Substitutions in a minibinder against a Lysinibacillus RCK domain protein

The surface this binder covers runs from a largely hydrophobic patch of beta strands, across a neighbouring loop, to a stretch of helix. It belongs to an RCK C-terminal domain-containing protein from Lysinibacillus. The binder is an 87-residue minibinder with four helices.

Target sequence: MQDLEIVEASKGSGVIIKSYEMAARFVRQFQDVQSVHELQNELLISIQKQQQELLHLQEKTKQLISRTEHFRSVNPFIPYQIEMTADSPCIHHTLQELNFWQNTSSTIVGIRRGNELLLSPGPYASIEEGDIIYFIGNDESLGRVQSFLYPN

Starting binder sequence: NSLKDMYLLRVVAFAPYYAKENQEEGEMLKEMAKEAQEDPELLEELVDAVVEAIEESDDEDELFKNMSRKLRRVMRRYRRRRRRRRR

Modelled complex:
Amino acid sequence: MQDLEIVEASKGSGVIIKSYEMAARFVRQFQDVQSVHELQNELLISIQKQQQELLHLQEKTKQLISRTEHFRSVNPFIPYQIEMTADSPCIHHTLQELNFWQNTSSTIVGIRRGNELLLSPGPYASIEEGDIIYFIGNDESLGRVQSFLYPN
Amino acid sequence: NSLKDMYLLRVVAFAPYYAKENQEEGEMLKEMAKEAQEDPELLEELVDAVVEAIEESDDEDELFKNMSRKLRRVMRRYRRRRRRRRR
């Protein structure tokens, strides 16, 4: 009785298999339902595994944040970031055209554009409005990058 | 996912410091970070390496040493997996 159609049809009058053709359809549907059930279980397990991986990342991140707030000087690999707006004359130019490294002494480690993150962009990557630029350098880098991208 | 991005940006940010000692391995860390954007197993290995290095370190010198050691372990497994996939 794994066919919901058969069970629901018998609700008010008791279970009567009305004909051999209903019995034949039930047998075939049972075999199909078993395959779908197995696929559904596999999908649920995969979703649960991804949820557990996300929870694991969240827990490790909480541990890092707590330790970082206690000891900020040992968090040396967090890149600086800056958001690009239309006010910057650097929009639509490549990193090579801008001579970014030479002008800022800073290395870009990533560019976020919408939902995509371009890691370690090359010299022909461009800067566009709405991008978040991630970069590293010395303790003067943020100021140099800000002045370079937003000259007044 | 911004959590994934945070860890991968840290690996890429670490690569130039590592490259001072081994330029080829520094470039491989960047390649690994890019692949980890679509490889959950590699991502978890990189995240674990970063978290463990930070947890085991009390200062910057220890953090650099622990990061280098942990990431080199991941790199060795990555090289083995890449050789097998070429077949």

Every structure and binding effect described here is computed, and none is measured. Each mutant is compared with the reference, the best design so far, which at first is the starting binder.

1. Does L9F make the binder stick better to the target? No, predicted binding is far worse. Leu9, in binder helix 1, rests against the target's Val109, Leu117, Leu119 and Tyr134. Phenylalanine keeps these partners and adds target Pro79, but the binder shifts position. The ring probably cannot fit this hydrophobic site without displacing the helix, so Leu9 stays.

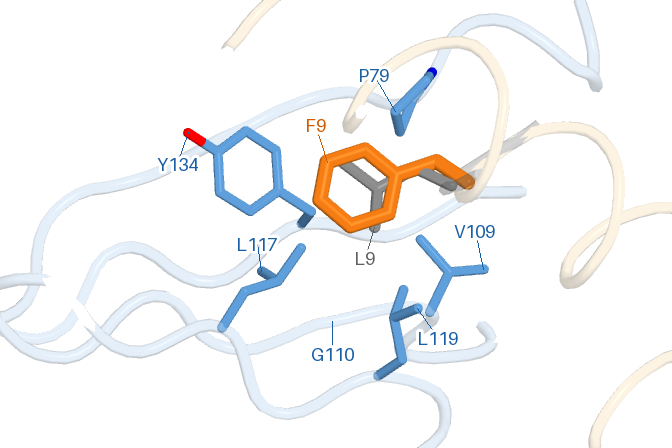
L9F is shown with the old side chain in gray, the new one in orange, and target residues including Val109, Leu117, Leu119 and Tyr134 in blue. Dashes in these pictures mark polar contacts in a single prediction; the discussion ignores those that don't recur across predictions.

2. Does L8Q leave binding intact? No, it is predicted to impair binding severely. Leu8 of binder helix 1 lies against target Leu119, and with glutamine the binder cannot be placed reliably. A polar amide is presumably a poor cover for that nonpolar side chain. The reference is unchanged.

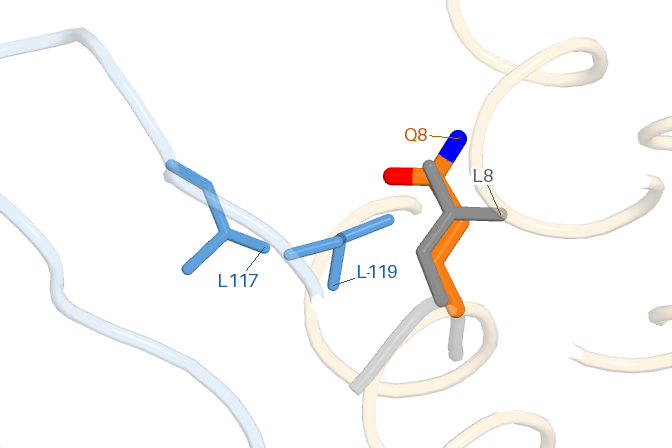
L8Q is shown beside target Leu117 and Leu119.

3. Will the target be bound less tightly after D5Q? No, about equally tightly in the prediction. Asp5 of binder helix 1 forms a salt bridge with target Arg112 and touches target Leu117. Glutamine keeps both partners, with a hydrogen bond replacing the salt bridge, while the binder shifts and its Met6 meets target Tyr134. The charge seems dispensable, but with no gain, Asp5 remains.

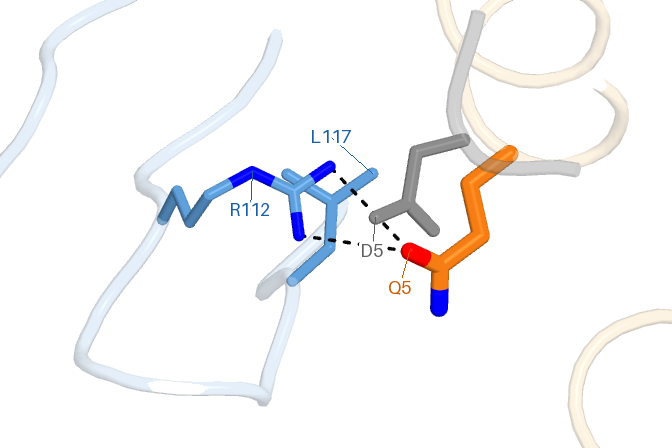
D5Q is shown with target Arg112 and Leu117.

4. Does D58E improve the binder's hold? No, predicted binding stays roughly where it was. Asp58, in a binder loop, has no stable target contact. The longer glutamate only grazes target Phe71, and binder Ile54 gains a contact with target Arg67. These additions appear too marginal to matter, and the substitution is set aside.

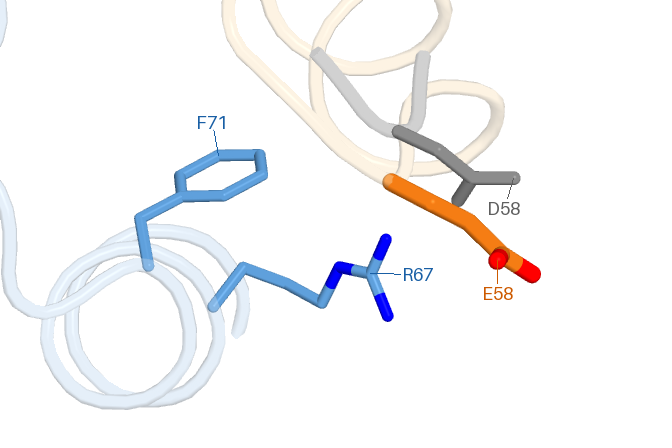
D58E is shown near target Arg67 and Phe71.

5. Does binding survive A33V unharmed? No, the mutant is predicted to bind far worse. Ala33, in binder helix 2, just brushes target Leu119, and valine leaves the binder without a dependable placement. One possibility is that the branched side chain crowds a space suited to a methyl group. Ala33 is retained.

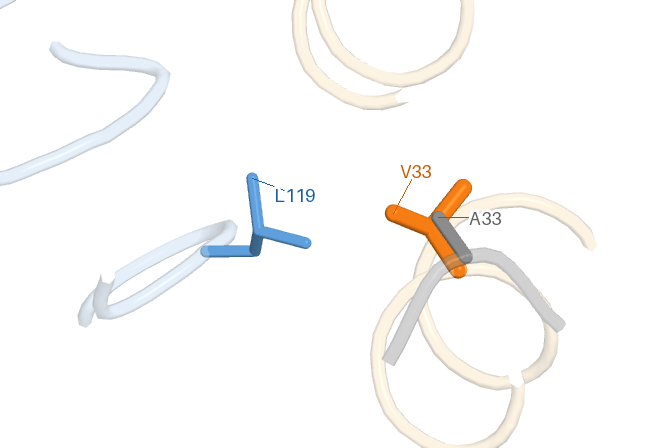
A33V is shown next to target Leu119.

6. Will R10N loosen the binder's grip? No, the predicted grip is tighter. Arg10 of binder helix 1 leans on target Ile78, whereas asparagine hydrogen bonds to Asn75 in the same target loop. The binder repositions, bringing its Glu60 against target Pro76 and its Leu63 against target Asn75. The short, neutral amide may let helix 4 settle closer to this loop. This mutant becomes the reference.

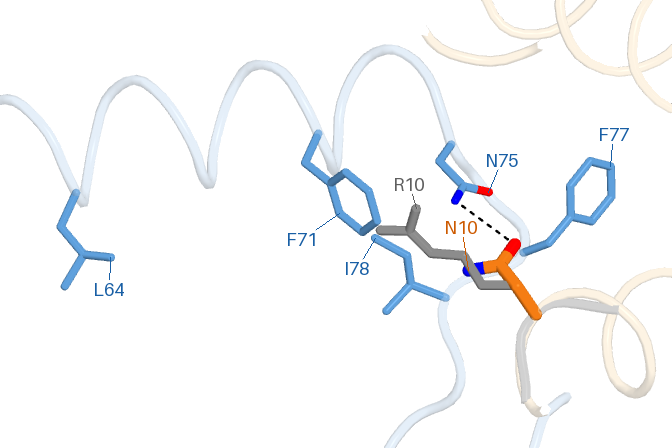
R10N is shown among target Leu64, Phe71, Asn75, Phe77 and Ile78.

7. Does P16T make the binder stick better? Yes, predicted binding improves. Pro16 of binder helix 1 hardly reaches target Ile136, while threonine sits against both Ile136 and Thr107 on the target's strands. Binder Tyr17 also gains contact with Ile136 and a hydrogen bond to the backbone of target Gly137. Threonine plausibly suits this partly polar patch, and removing proline may relax the helix. The reference now carries R10N+P16T.

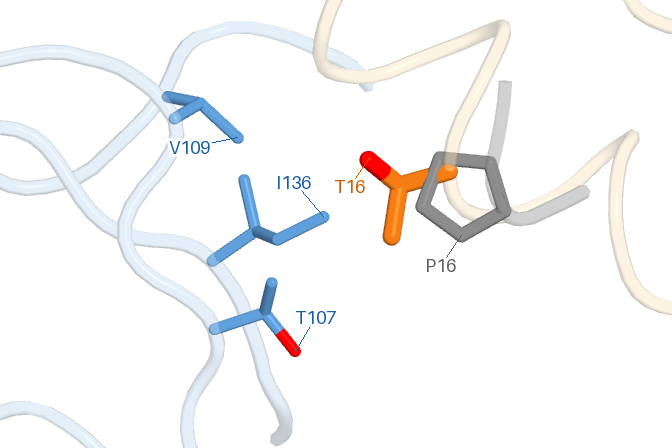
P16T is shown with target Thr107, Val109 and Ile136.

8. Does V50F leave binding intact? Yes, and it is predicted to improve it. Val50, in binder helix 3, makes no consistent contact with the target. Phenylalanine reaches target Phe71 and Asn75, and binder Ile54 now meets Asn75 as well. The larger ring likely fills a gap and gives Phe71 an aromatic partner. The reference becomes R10N+P16T+V50F.

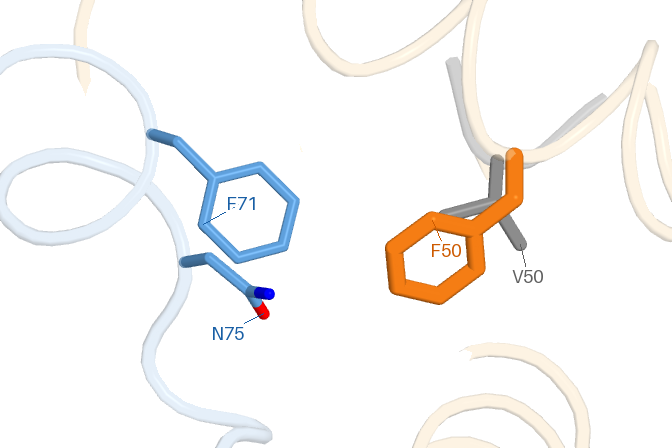
V50F is shown beside target Phe71 and Asn75.

9. Will the target be held less tightly after M6F? No, the modelled hold is about the same. Met6 of binder helix 1 skims target Phe71, and phenylalanine makes fuller contact with it. That brings no clear benefit, perhaps because binder Phe50 already covers the same ring. Met6 stays.

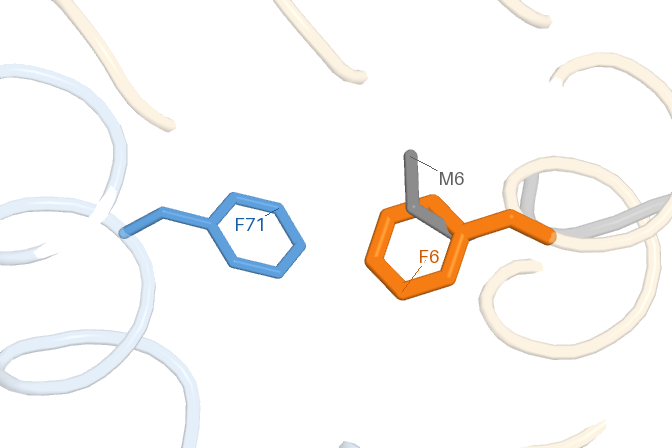
M6F is shown with target Phe71.

10. Does Y7F strengthen binding? No, predicted binding is much weaker. Tyr7 of binder helix 1 hydrogen bonds to target Thr61 in the starting design but has no stable target partner in the current reference. Phenylalanine settles against target Leu64 as the binder shifts, and binder Met6 meets target Tyr134. However, binder Tyr17 loses its hydrogen bond to target Gly137, and binder Ile54 leaves target Asn75. Removing the hydroxyl may favor a placement that is poorer overall, so Tyr7 is kept.

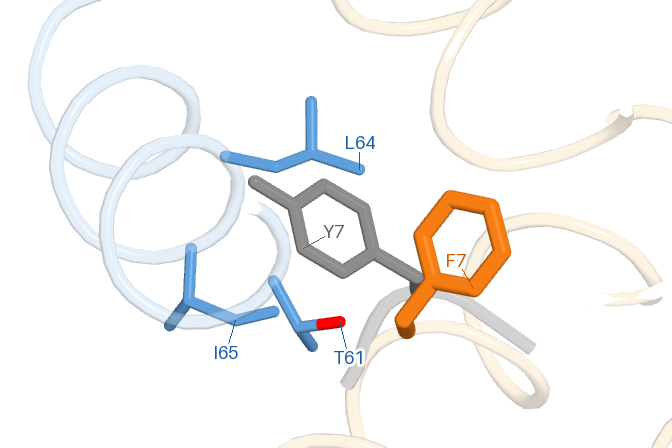
Y7F is shown near target Thr61, Leu64 and Ile65, with the old binder laid onto the new pose.

11. Is binding preserved with L9K? No, it is predicted to suffer badly. Binder Leu9 sits among the target's Val109, Leu117, Leu119 and Tyr134, and lysine yields no reliable bound arrangement. Burying a charge there is probably costly. Together with L9F, this suggests that both shape and nonpolar character matter. The substitution is dropped.

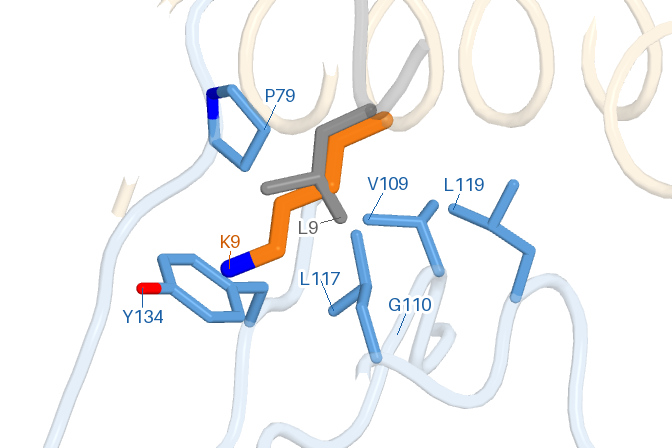
L9K is shown with the mutant laid onto the earlier design's pose, among target residues including Val109, Leu117, Leu119 and Tyr134.

12. Will the target be bound less tightly after F14N? Yes, far less tightly, according to the prediction. Phe14 of binder helix 1 lies against target Phe77. Asparagine still touches that ring, but the binder moves: its Tyr17 loses target Ile136 and the hydrogen bond to Gly137, and its Ile54 loses target Asn75. The large hydrophobic ring appears to position the surrounding interface, and Phe14 remains.

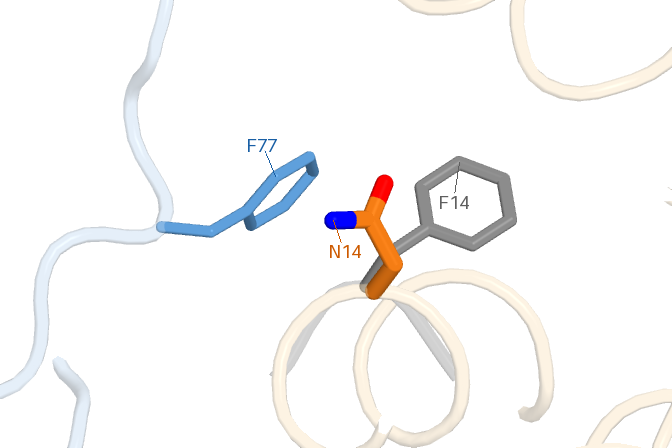
F14N is shown beside target Phe77, with the old binder laid onto the new pose.

13. Does N1S help the binder stick? No, computed binding is about unchanged. Asn1, at the binder's amino terminus, has no lasting contact, and serine only brushes target Arg112 and Tyr134. Exchanging small polar residues at a probably mobile chain end seems to matter little. The reference stands.

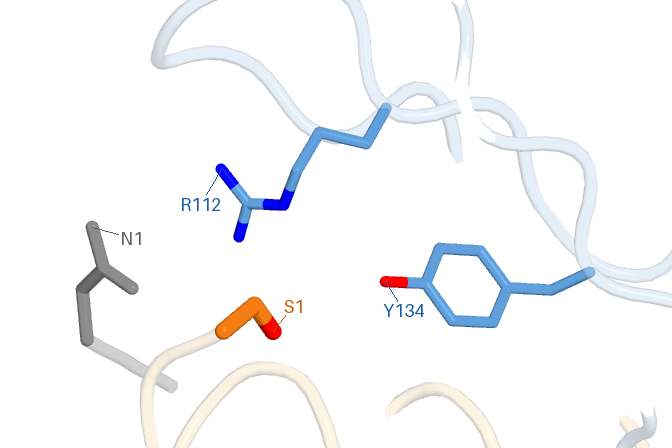
N1S is shown near target Arg112 and Tyr134, with the old binder laid onto the new pose.

14. Does D58E leave binding intact when made in the current reference? Yes, predicted binding is essentially untouched. Binder Asp58 now lightly touches target His70 and Val74, and glutamate grazes only Val74. This loop position seems to lie at the rim, where either acid serves. Asp58 stays.

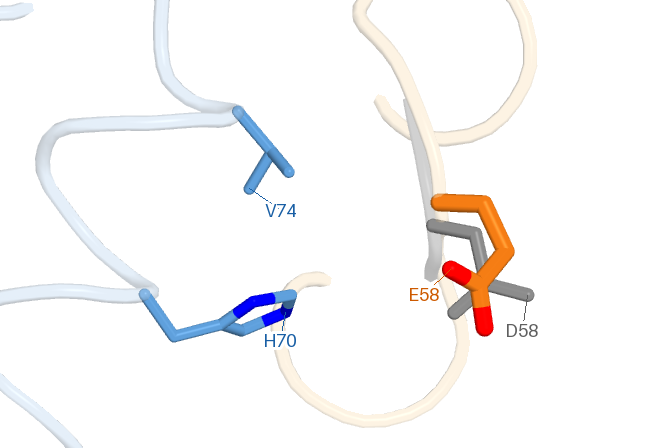
D58E is shown with target His70 and Val74.

15. Will L9A weaken the hold on the target? Yes, the predicted hold is weaker. Alanine at binder position 9 keeps target Tyr134 but gives up Val109, Leu117 and Leu119. Binder Asp5 gains packing and a hydrogen bond with target Tyr134, and binder Leu8 reaches target Leu117. Meanwhile, binder Thr16, Tyr17 and Lys30 lose their respective links to target Thr107, Gly137 and Ser120. Alanine apparently underfills the site, so Leu9 is kept.

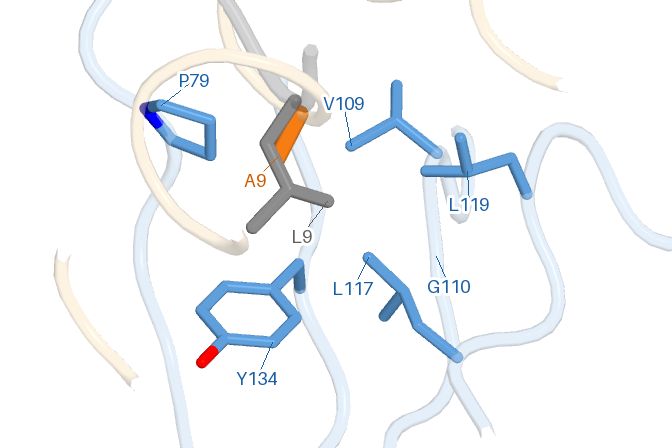
L9A is shown among target residues including Val109, Leu117, Leu119 and Tyr134.

16. Does F14L make the binder stick better? No, it makes predicted binding worse. Leucine, like binder Phe14, contacts target Phe77. Yet binder Tyr17 loses its hydrogen bond to target Gly137, and binder Ile54 and Leu63 part from target Asn75 and Phe77, respectively. The setback is smaller than with asparagine, suggesting that hydrophobicity helps but the ring's size and shape also count. The reference keeps Phe14.

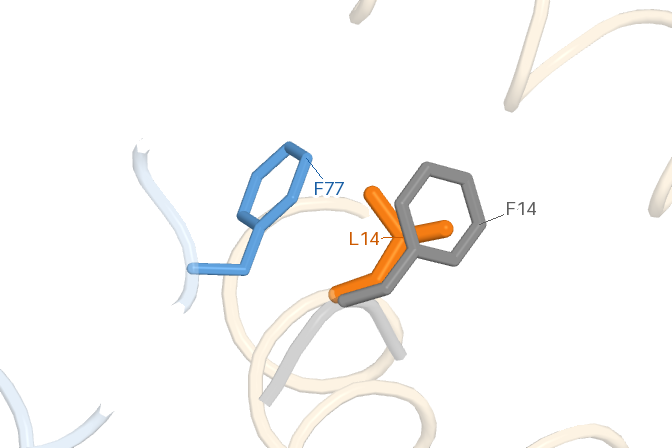
F14L is shown next to target Phe77.

17. Does V12M leave binding intact? No, it impairs modelled binding. Val12 of binder helix 1 contacts target Val109, Leu119 and Ser120, as does methionine, but binder Lys30 loses touch with Ser120. The contacts explain little beyond that, though a long, flexible side chain may fit less neatly than a compact one. Val12 stays.

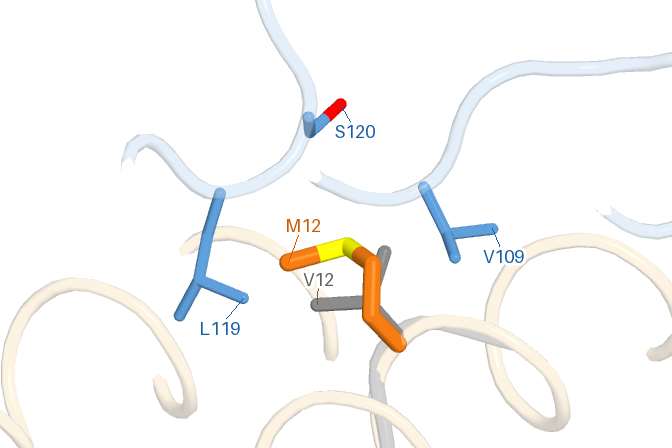
V12M is shown with target Val109, Leu119 and Ser120.

18. Will the target be bound less tightly after K34R? No, it is expected to be bound about as tightly. Lys34 of binder helix 2 lies against target Leu119 and Ser120. Arginine instead hydrogen bonds to both backbones and to the Ser120 side chain. Such bonds may gain little where water competes for the same groups, and the substitution is not carried forward.

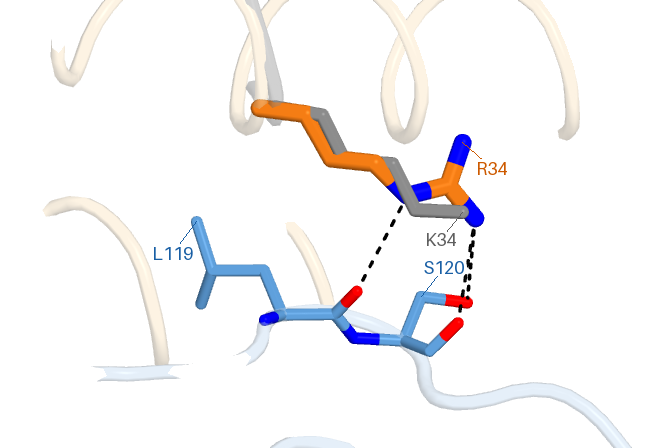
K34R is shown beside target Leu119 and Ser120.

The best design overall is R10N+P16T+V50F. It is predicted to bind far better than the starting binder, and its interface is modelled with confidence.

Final binder sequence: NSLKDMYLLNVVAFATYYAKENQEEGEMLKEMAKEAQEDPELLEELVDAFVEAIEESDDEDELFKNMSRKLRRVMRRYRRRRRRRRR

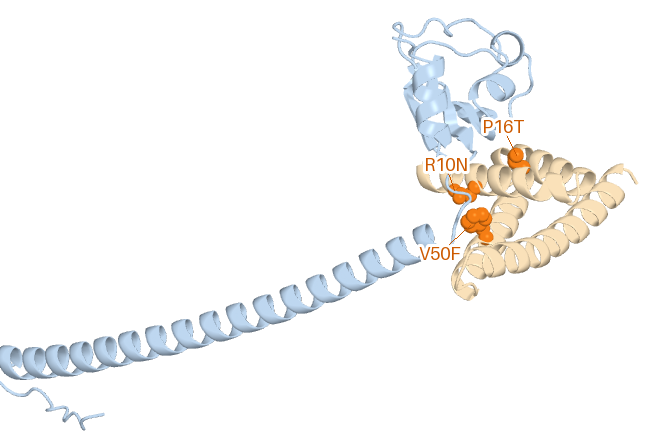
The whole final complex is shown with the target in pale blue, the binder in pale orange, and the side chains changed by R10N+P16T+V50F as orange spheres.

Against the target's strands, the predictions favor closely fitted hydrophobic side chains on binder helix 1: leucine at 8 and 9 and a compact valine at 12. Threonine at binder position 16 extends this coverage, alongside binder Tyr17 and its hydrogen bond to target Gly137. Against the target's loop and helix, they favor a short amide at binder position 10 for Asn75, an aromatic ring at 14 for Phe77, and another at 50 for Phe71.

Binder positions 1, 5, 6, 34 and 58 tolerate the substitutions tried, without predicted gain. The predictions argue against a polar residue at 8, a bulky, charged or very small one at 9, a longer one at 12, added bulk at 33, and removal of either the Phe14 ring or the Tyr7 hydroxyl. They tend to favor a new contact when the rest of the interface stays well seated around it.